Engineer: What surface does this binder cover?

Analyst: A mostly helical face of a bacterial ArsR family transcriptional regulator, where leucines and alanines lie among charged side chains. The binder is a 67-residue helical minibinder. Every structure and effect on binding here is computed, not measured.

Engineer: The target sequence is MYTGTTSKPVNTEKMQRAIFVLETLSDANSKQVLETIKGHRSTTFFELMIYTGINSEELEVLLDKLCDTGAIIQEEVGWHSRFSVDEKRLSALAACAKALARGARF

The starting binder is MSLKESIKAFLTMAAMLFLGESPEDAKKIVDDFLADDKNYQYMVELSARFVKAAPGYFGEDSEEENQ

Computed backbone of the complex, before any changes:
Amino acid sequence: MYTGTTSKPVNTEKMQRAIFVLETLSDANSKQVLETIKGHRSTTFFELMIYTGINSEELEVLLDKLCDTGAIIQEEVGWHSRFSVDEKRLSALAACAKALARGARF
Amino acid sequence: MSLKESIKAFLTMAAMLFLGESPEDAKKIVDDFLADDKNYQYMVELSARFVKAAPGYFGEDSEEENQ
């Protein structure tokens, strides 16, 4: 642990954050949830359970992660939370990913 | 453009978009991180996973079907 490379703290922590975003967005369940929210403009937690079939425990963890990344926006509407996608940010990132896929041919 | 340069550009954009970093700071952060080969190899794998997850959802897949 403390033999780590933390002597470069700013870059390490910020890259860990960027990695967290990409790891979260690379998950198949994340993709399904994001596509579902986008397709409905916004959804509640219960709507997402129905639409995706993801159990409530797993979905709760996933939505927390997606919110932490900034990929989705949580709003309180009455006694419900509604989730929507930050479409501008995600569209820009997806365009970059598409360009990378064409060039790299993974 | 080399694979490494392509990944640098992608990660720089991700840092700008999701971390709010300036282009200059994002590029430096990414360049410094990828100078370590283990970090680079990890990012090759992660980028490949992200690319597989991204298509269809983020907009360009339905570009011409509306017409």

Does S6M make this binder stickier to the target?

Analyst: Yes, it is predicted to be stickier. In the binder's first helix, serine only grazes target L100, while the longer, greasier methionine reaches target G103 and A104, probably covering exposed surface. This variant becomes the running best.

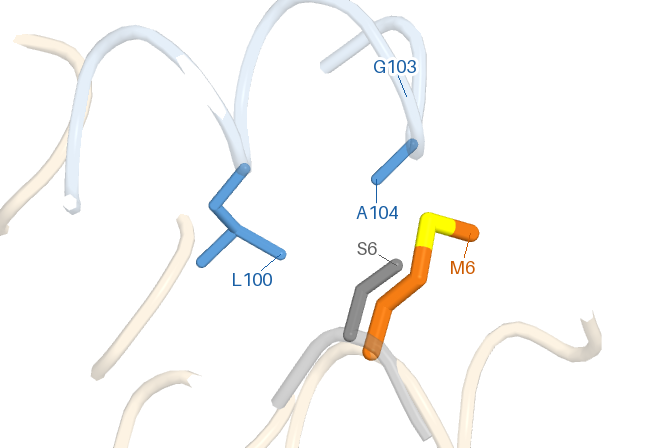
S6M near target L100, G103 and A104, with the old side chain gray, the new one orange and target residues blue. In every panel, a dashed line is a polar contact in that particular model; only those that persist from model to model count as bonds in the text.

Engineer: Does L19K+E21W+F58H improve recognition?

Analyst: No, predicted recognition worsens sharply. Binder position 19 loses target K14, tryptophan gives up binder E21's salt bridge to that lysine, and the loop histidine keeps none of binder F58's contacts. Any of these could matter.

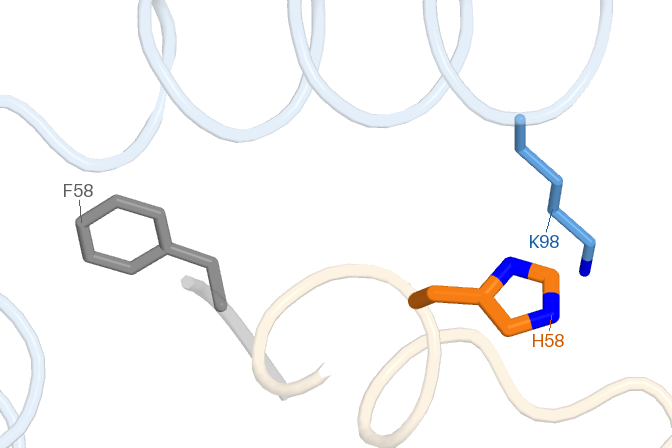
F58H near target K98, with the old binder laid onto the new pose.

Engineer: Is binding impaired by F18V+F33R+A48Y?

Analyst: Yes, severely, in the prediction. Binder F18, in the first helix, spans target V21, L25, R89, L90 and L93; valine reaches only V21. Arginine in the second helix loses target I19, while tyrosine keeps target F106. The blame cannot be separated.

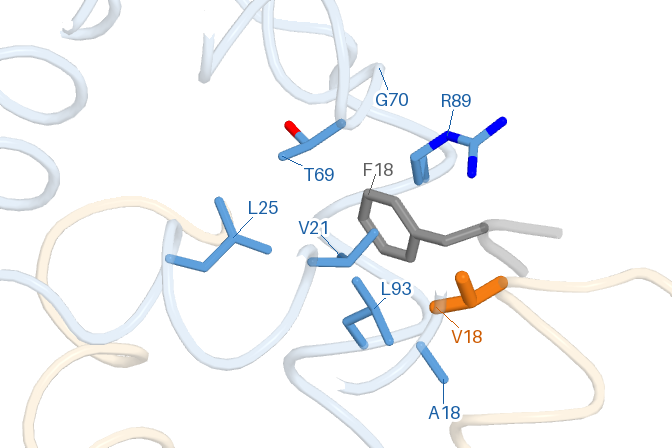
F18V with target V21, L25, R89 and L93 among the residues drawn.

Engineer: Does F10M+V51R make it stickier?

Analyst: No, it is modelled as far less sticky. Methionine in the first helix loses target L93, C96 and A97. Arginine in the third retains only target L100 and brings charge to a greasy patch.

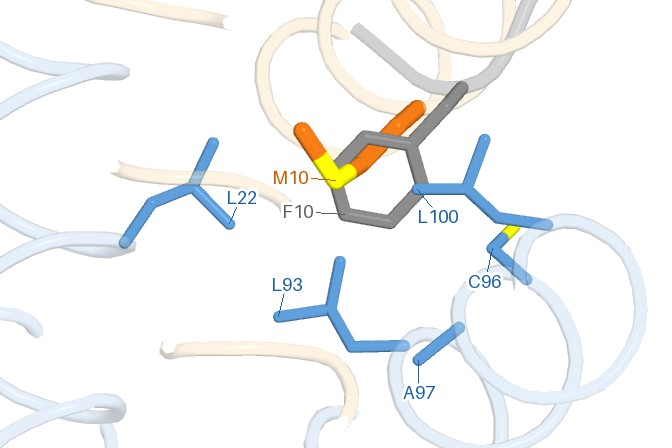
F10M with target L22, L93, C96, A97 and L100.

Engineer: Does F18Y+F50I improve recognition?

Analyst: No, computed recognition is much worse. Tyrosine holds only target V21 and L93. In the third helix, binder F50 lies against target L22, L25, L93 and A97, whereas isoleucine keeps just L22. Both may fit poorly.

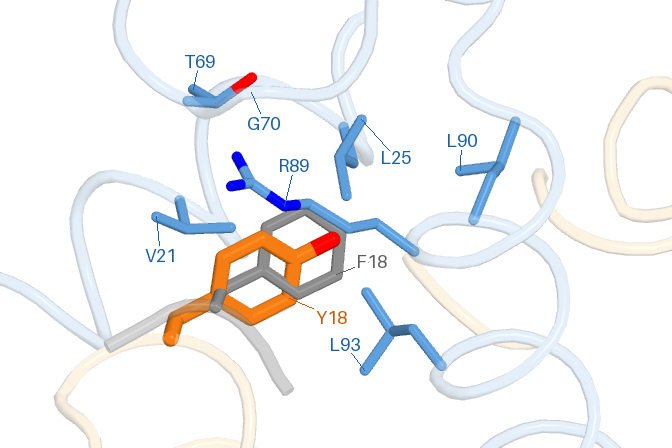
F18Y with nearby target residues including V21, L25, L90 and L93.

Engineer: Is binding impaired by R49E?

Analyst: Yes, predicted binding falls steeply. This third-helix arginine only brushes target E23 and S26, yet with glutamate the binder shifts and loses contacts elsewhere. Reversing a charge near target E23 may be responsible, but the direct contacts explain little.

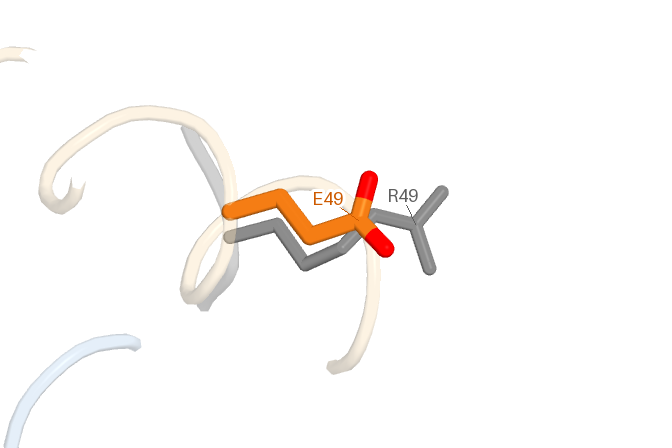
R49E, with the old binder laid onto the new pose and no target residue close enough to draw.

Engineer: Does D32Q+F33H+V51T make it stickier?

Analyst: Yes, stickier by prediction. In the second helix, glutamine hydrogen-bonds to target N11, which aspartate hardly reaches in the running best, and histidine keeps target M15 but loses I19. Threonine, shaped much like valine, preserves contact with target A97, L100, A101 and F106. All three join the running best, with credit shared.

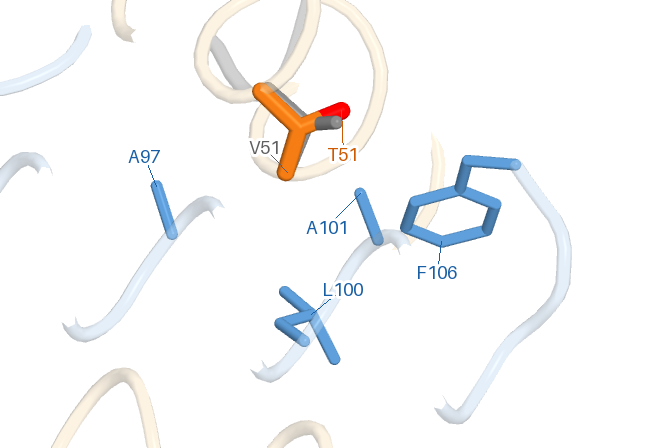
V51T with target A97, L100, A101 and F106.

Engineer: Does F18M improve recognition?

Analyst: No, predicted recognition is about the same. Methionine loses target L25 but still reaches V21, A71, R89, L90 and L93, so a long, flexible chain can apparently stand in for the ring. The running best keeps phenylalanine.

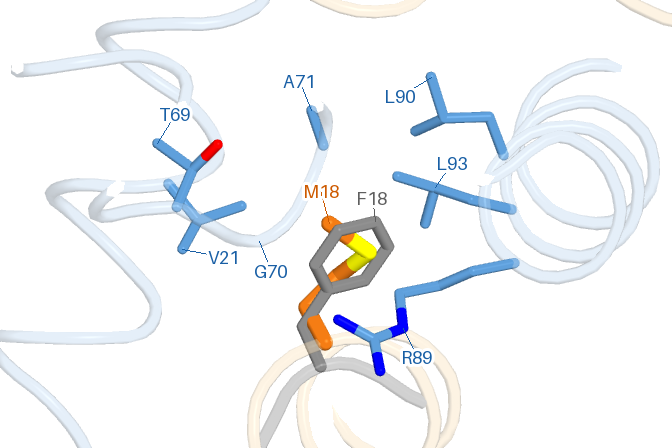
F18M with surrounding target residues including V21, A71, L90 and L93.

Engineer: Is binding impaired by F10Y+L17Y+F58I?

Analyst: Yes, it is expected to weaken greatly. Binder Y10 loses target L93, C96 and A97. Binder Y17 keeps its backbone hydrogen bond to target R89 but also loses L93. Isoleucine's new contacts with target L93 and A94 evidently do not compensate.

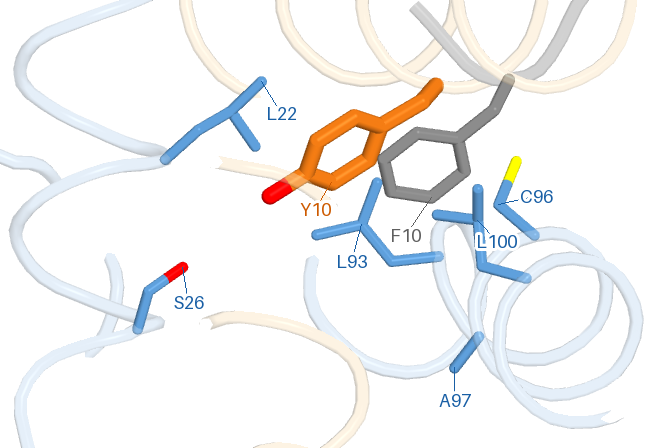
F10Y with target L22, S26, L93, C96, A97 and L100.

Engineer: Does L3F+F18V+G56S make it stickier?

Analyst: No, the model has it less sticky. Phenylalanine keeps leucine's contacts with target A104 and F106, and serine adds a hydrogen bond to target K31. Valine again reaches only target V21, making it the likeliest cause.

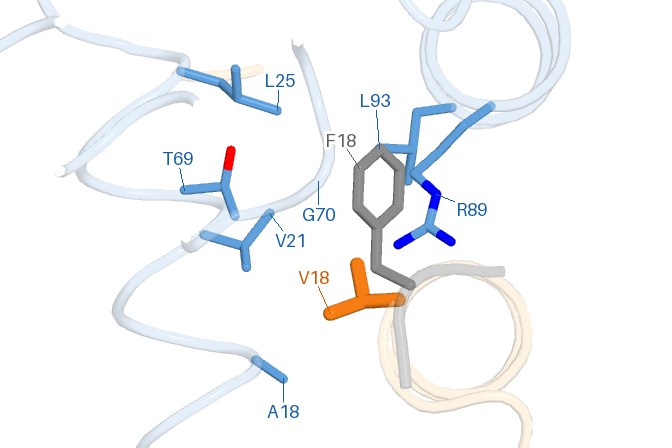
F18V with target A18, V21, L25 and L93 among the residues drawn.

Engineer: Does F50W improve recognition?

Analyst: No, predicted recognition worsens. Tryptophan keeps phenylalanine's hydrophobic partners and hydrogen-bonds to the backbone of target L22. However, binder I7, M43 and L46 lose contacts, suggesting that the larger ring disturbs the wider fit.

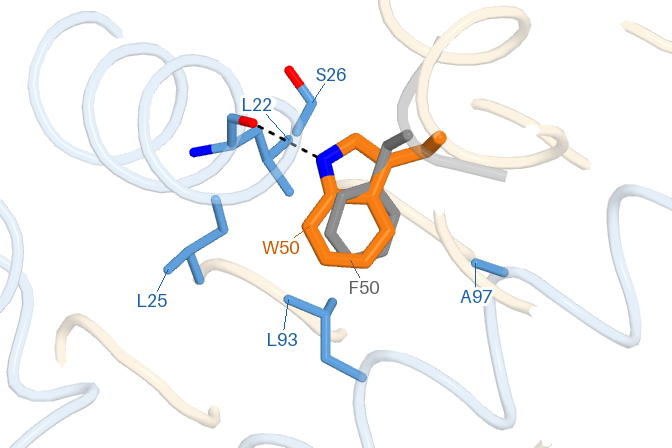
F50W with target L22, L25, S26, L93 and A97.

Engineer: Is binding impaired by A15H+F58N?

Analyst: Not at all; it is predicted to be enhanced. Histidine reaches from the first helix to target K14, M15 and A18, where alanine has no lasting contact. The loop phenylalanine only skims the target in the running best, while asparagine touches target A94 and makes a backbone hydrogen bond with K38. Binder E21 loses its salt bridge, yet this pair becomes the running best.

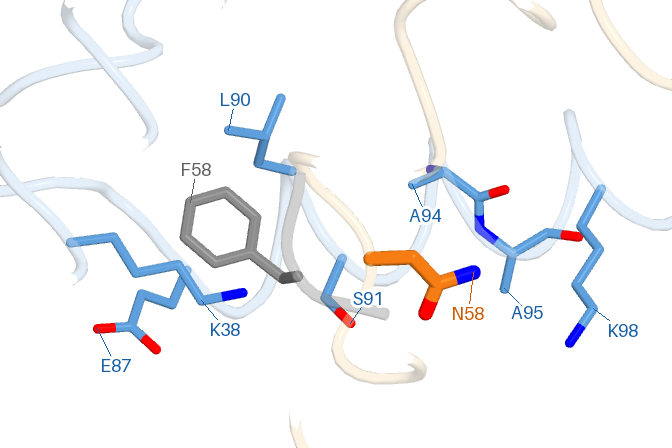
F58N with neighboring target residues including K38, S91 and A94.

Engineer: Does L3F+I7L+Y57R make it stickier?

Analyst: No, less sticky in the model. Binder position 3 trades target A104 for L100, and position 7 keeps L100. The clearest loss is binder Y57, which hydrogen-bonds to target L25's backbone and rests against L25, K31, L34 and L90. Arginine merely grazes target K98.

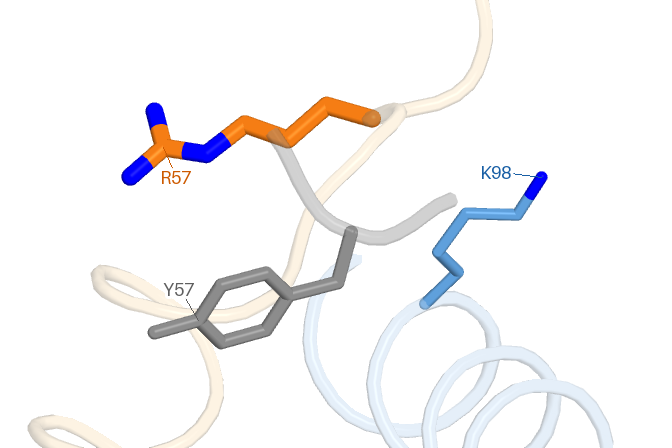
Y57R near target K98, with the old binder laid onto the new pose.

Engineer: Does F10S+L19Q improve recognition?

Analyst: No, computed recognition drops a long way, and the binder shifts. Serine keeps only target C96, probably leaving a hydrophobic hollow unfilled. Glutamine hydrogen-bonds to target K14's backbone but loses target A18.

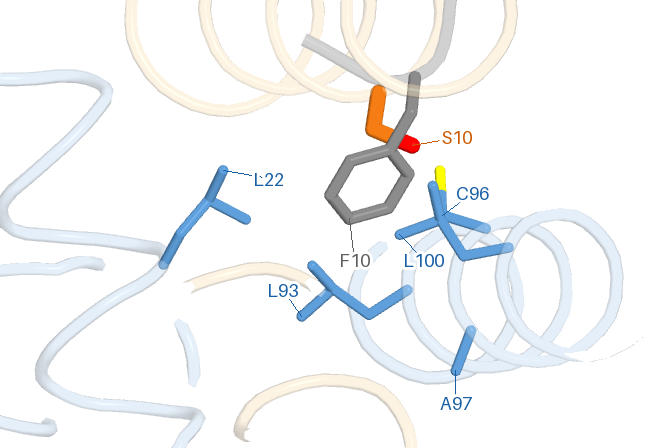
F10S with target L22, L93, C96, A97 and L100.

Engineer: Is binding impaired by M6V+D36E+F50L?

Analyst: Yes, heavily, by prediction, and the binder moves. Valine trades target G103 and A104 for L100, while leucine loses target L93 and A97. Neither acid at binder loop position 36 holds a contact, so the smaller hydrophobic residues are the likelier causes.

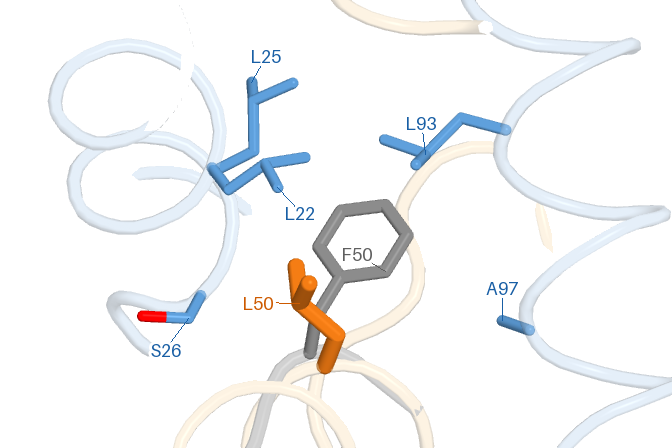
F50L with target L22, L25, S26, L93 and A97.

Engineer: Does L19A+V44M make it stickier?

Analyst: No, it is predicted to be much less sticky. Alanine keeps target R17 but loses K14 and A18. Methionine in the third helix only brushes target F106, which valine sits against. Either loss could contribute.

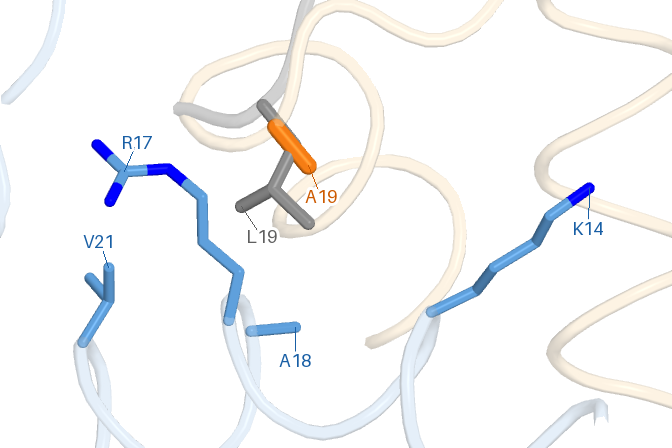
L19A with target K14, R17, A18 and V21.

Engineer: Does F10Y alone improve recognition?

Analyst: No, modelled recognition is far worse. The ring still meets target L22, L93, C96, A97 and L100, so the contacts do not explain it. Burying a hydroxyl among largely nonpolar side chains is a plausible cost.

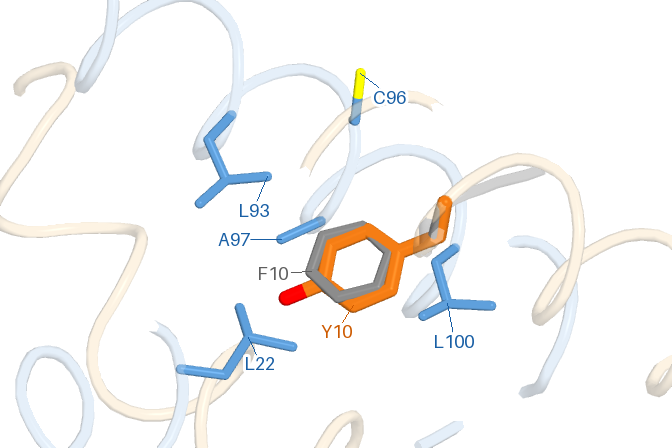
F10Y among target L22, L93, C96, A97 and L100.

Engineer: Is binding impaired by F18L?

Analyst: Yes, the predicted loss is large. Leucine keeps target V21, R89 and L93 but misses L25, A71 and L90. Methionine reaches A71 and L90 and is tolerated, so reach and shape seem to matter beyond greasiness.

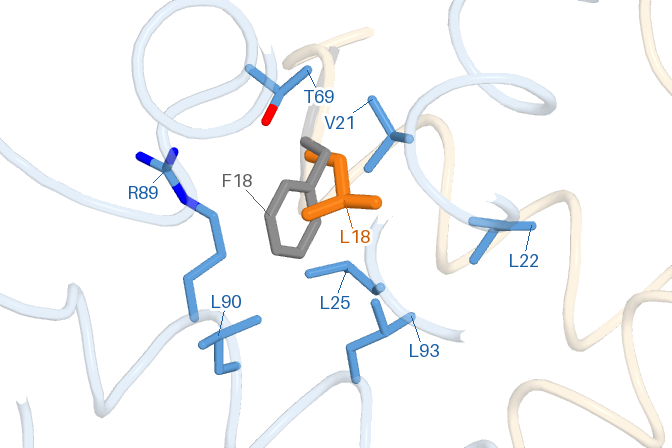
F18L with target V21, L25, R89, L90 and L93 among the residues drawn.

Engineer: Which design is best overall?

Analyst: The one carrying S6M+A15H+D32Q+F33H+V51T+F58N. It is predicted to bind far better than the start, with a confidently modelled interface.

Its sequence is MSLKEMIKAFLTMAHMLFLGESPEDAKKIVDQHLADDKNYQYMVELSARFTKAAPGYNGEDSEEENQ

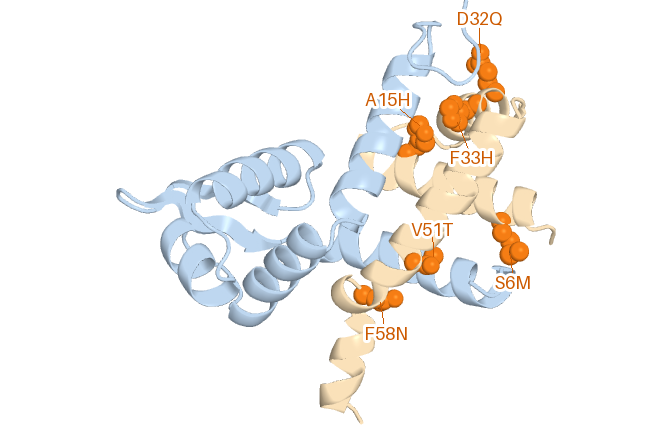
The final complex, with the target pale blue, the binder pale orange and side chains that differ from the start as orange spheres.

Engineer: What does this target want from a binder?

Analyst: The predictions favor a hydrophobic center built on binder F10, F18 and F50, covering the target around L22, L25, L93 and A97. Phenylalanine fares best at positions 10 and 50, while position 18 also accepts methionine. They disfavor an added hydroxyl at 10, leucine at 18, tryptophan at 50 and glutamate in place of binder R49.

Around that center, they favor methionine at binder position 6, reaching target G103 and A104. On evidence from combined mutations only, they also favor keeping binder L19 and Y57, avoiding arginine at 51, and using the polar set H15, Q32, H33, T51 and N58. A new hydrogen bond is no guarantee of better predicted binding, especially when hydrophobic contact is lost with it.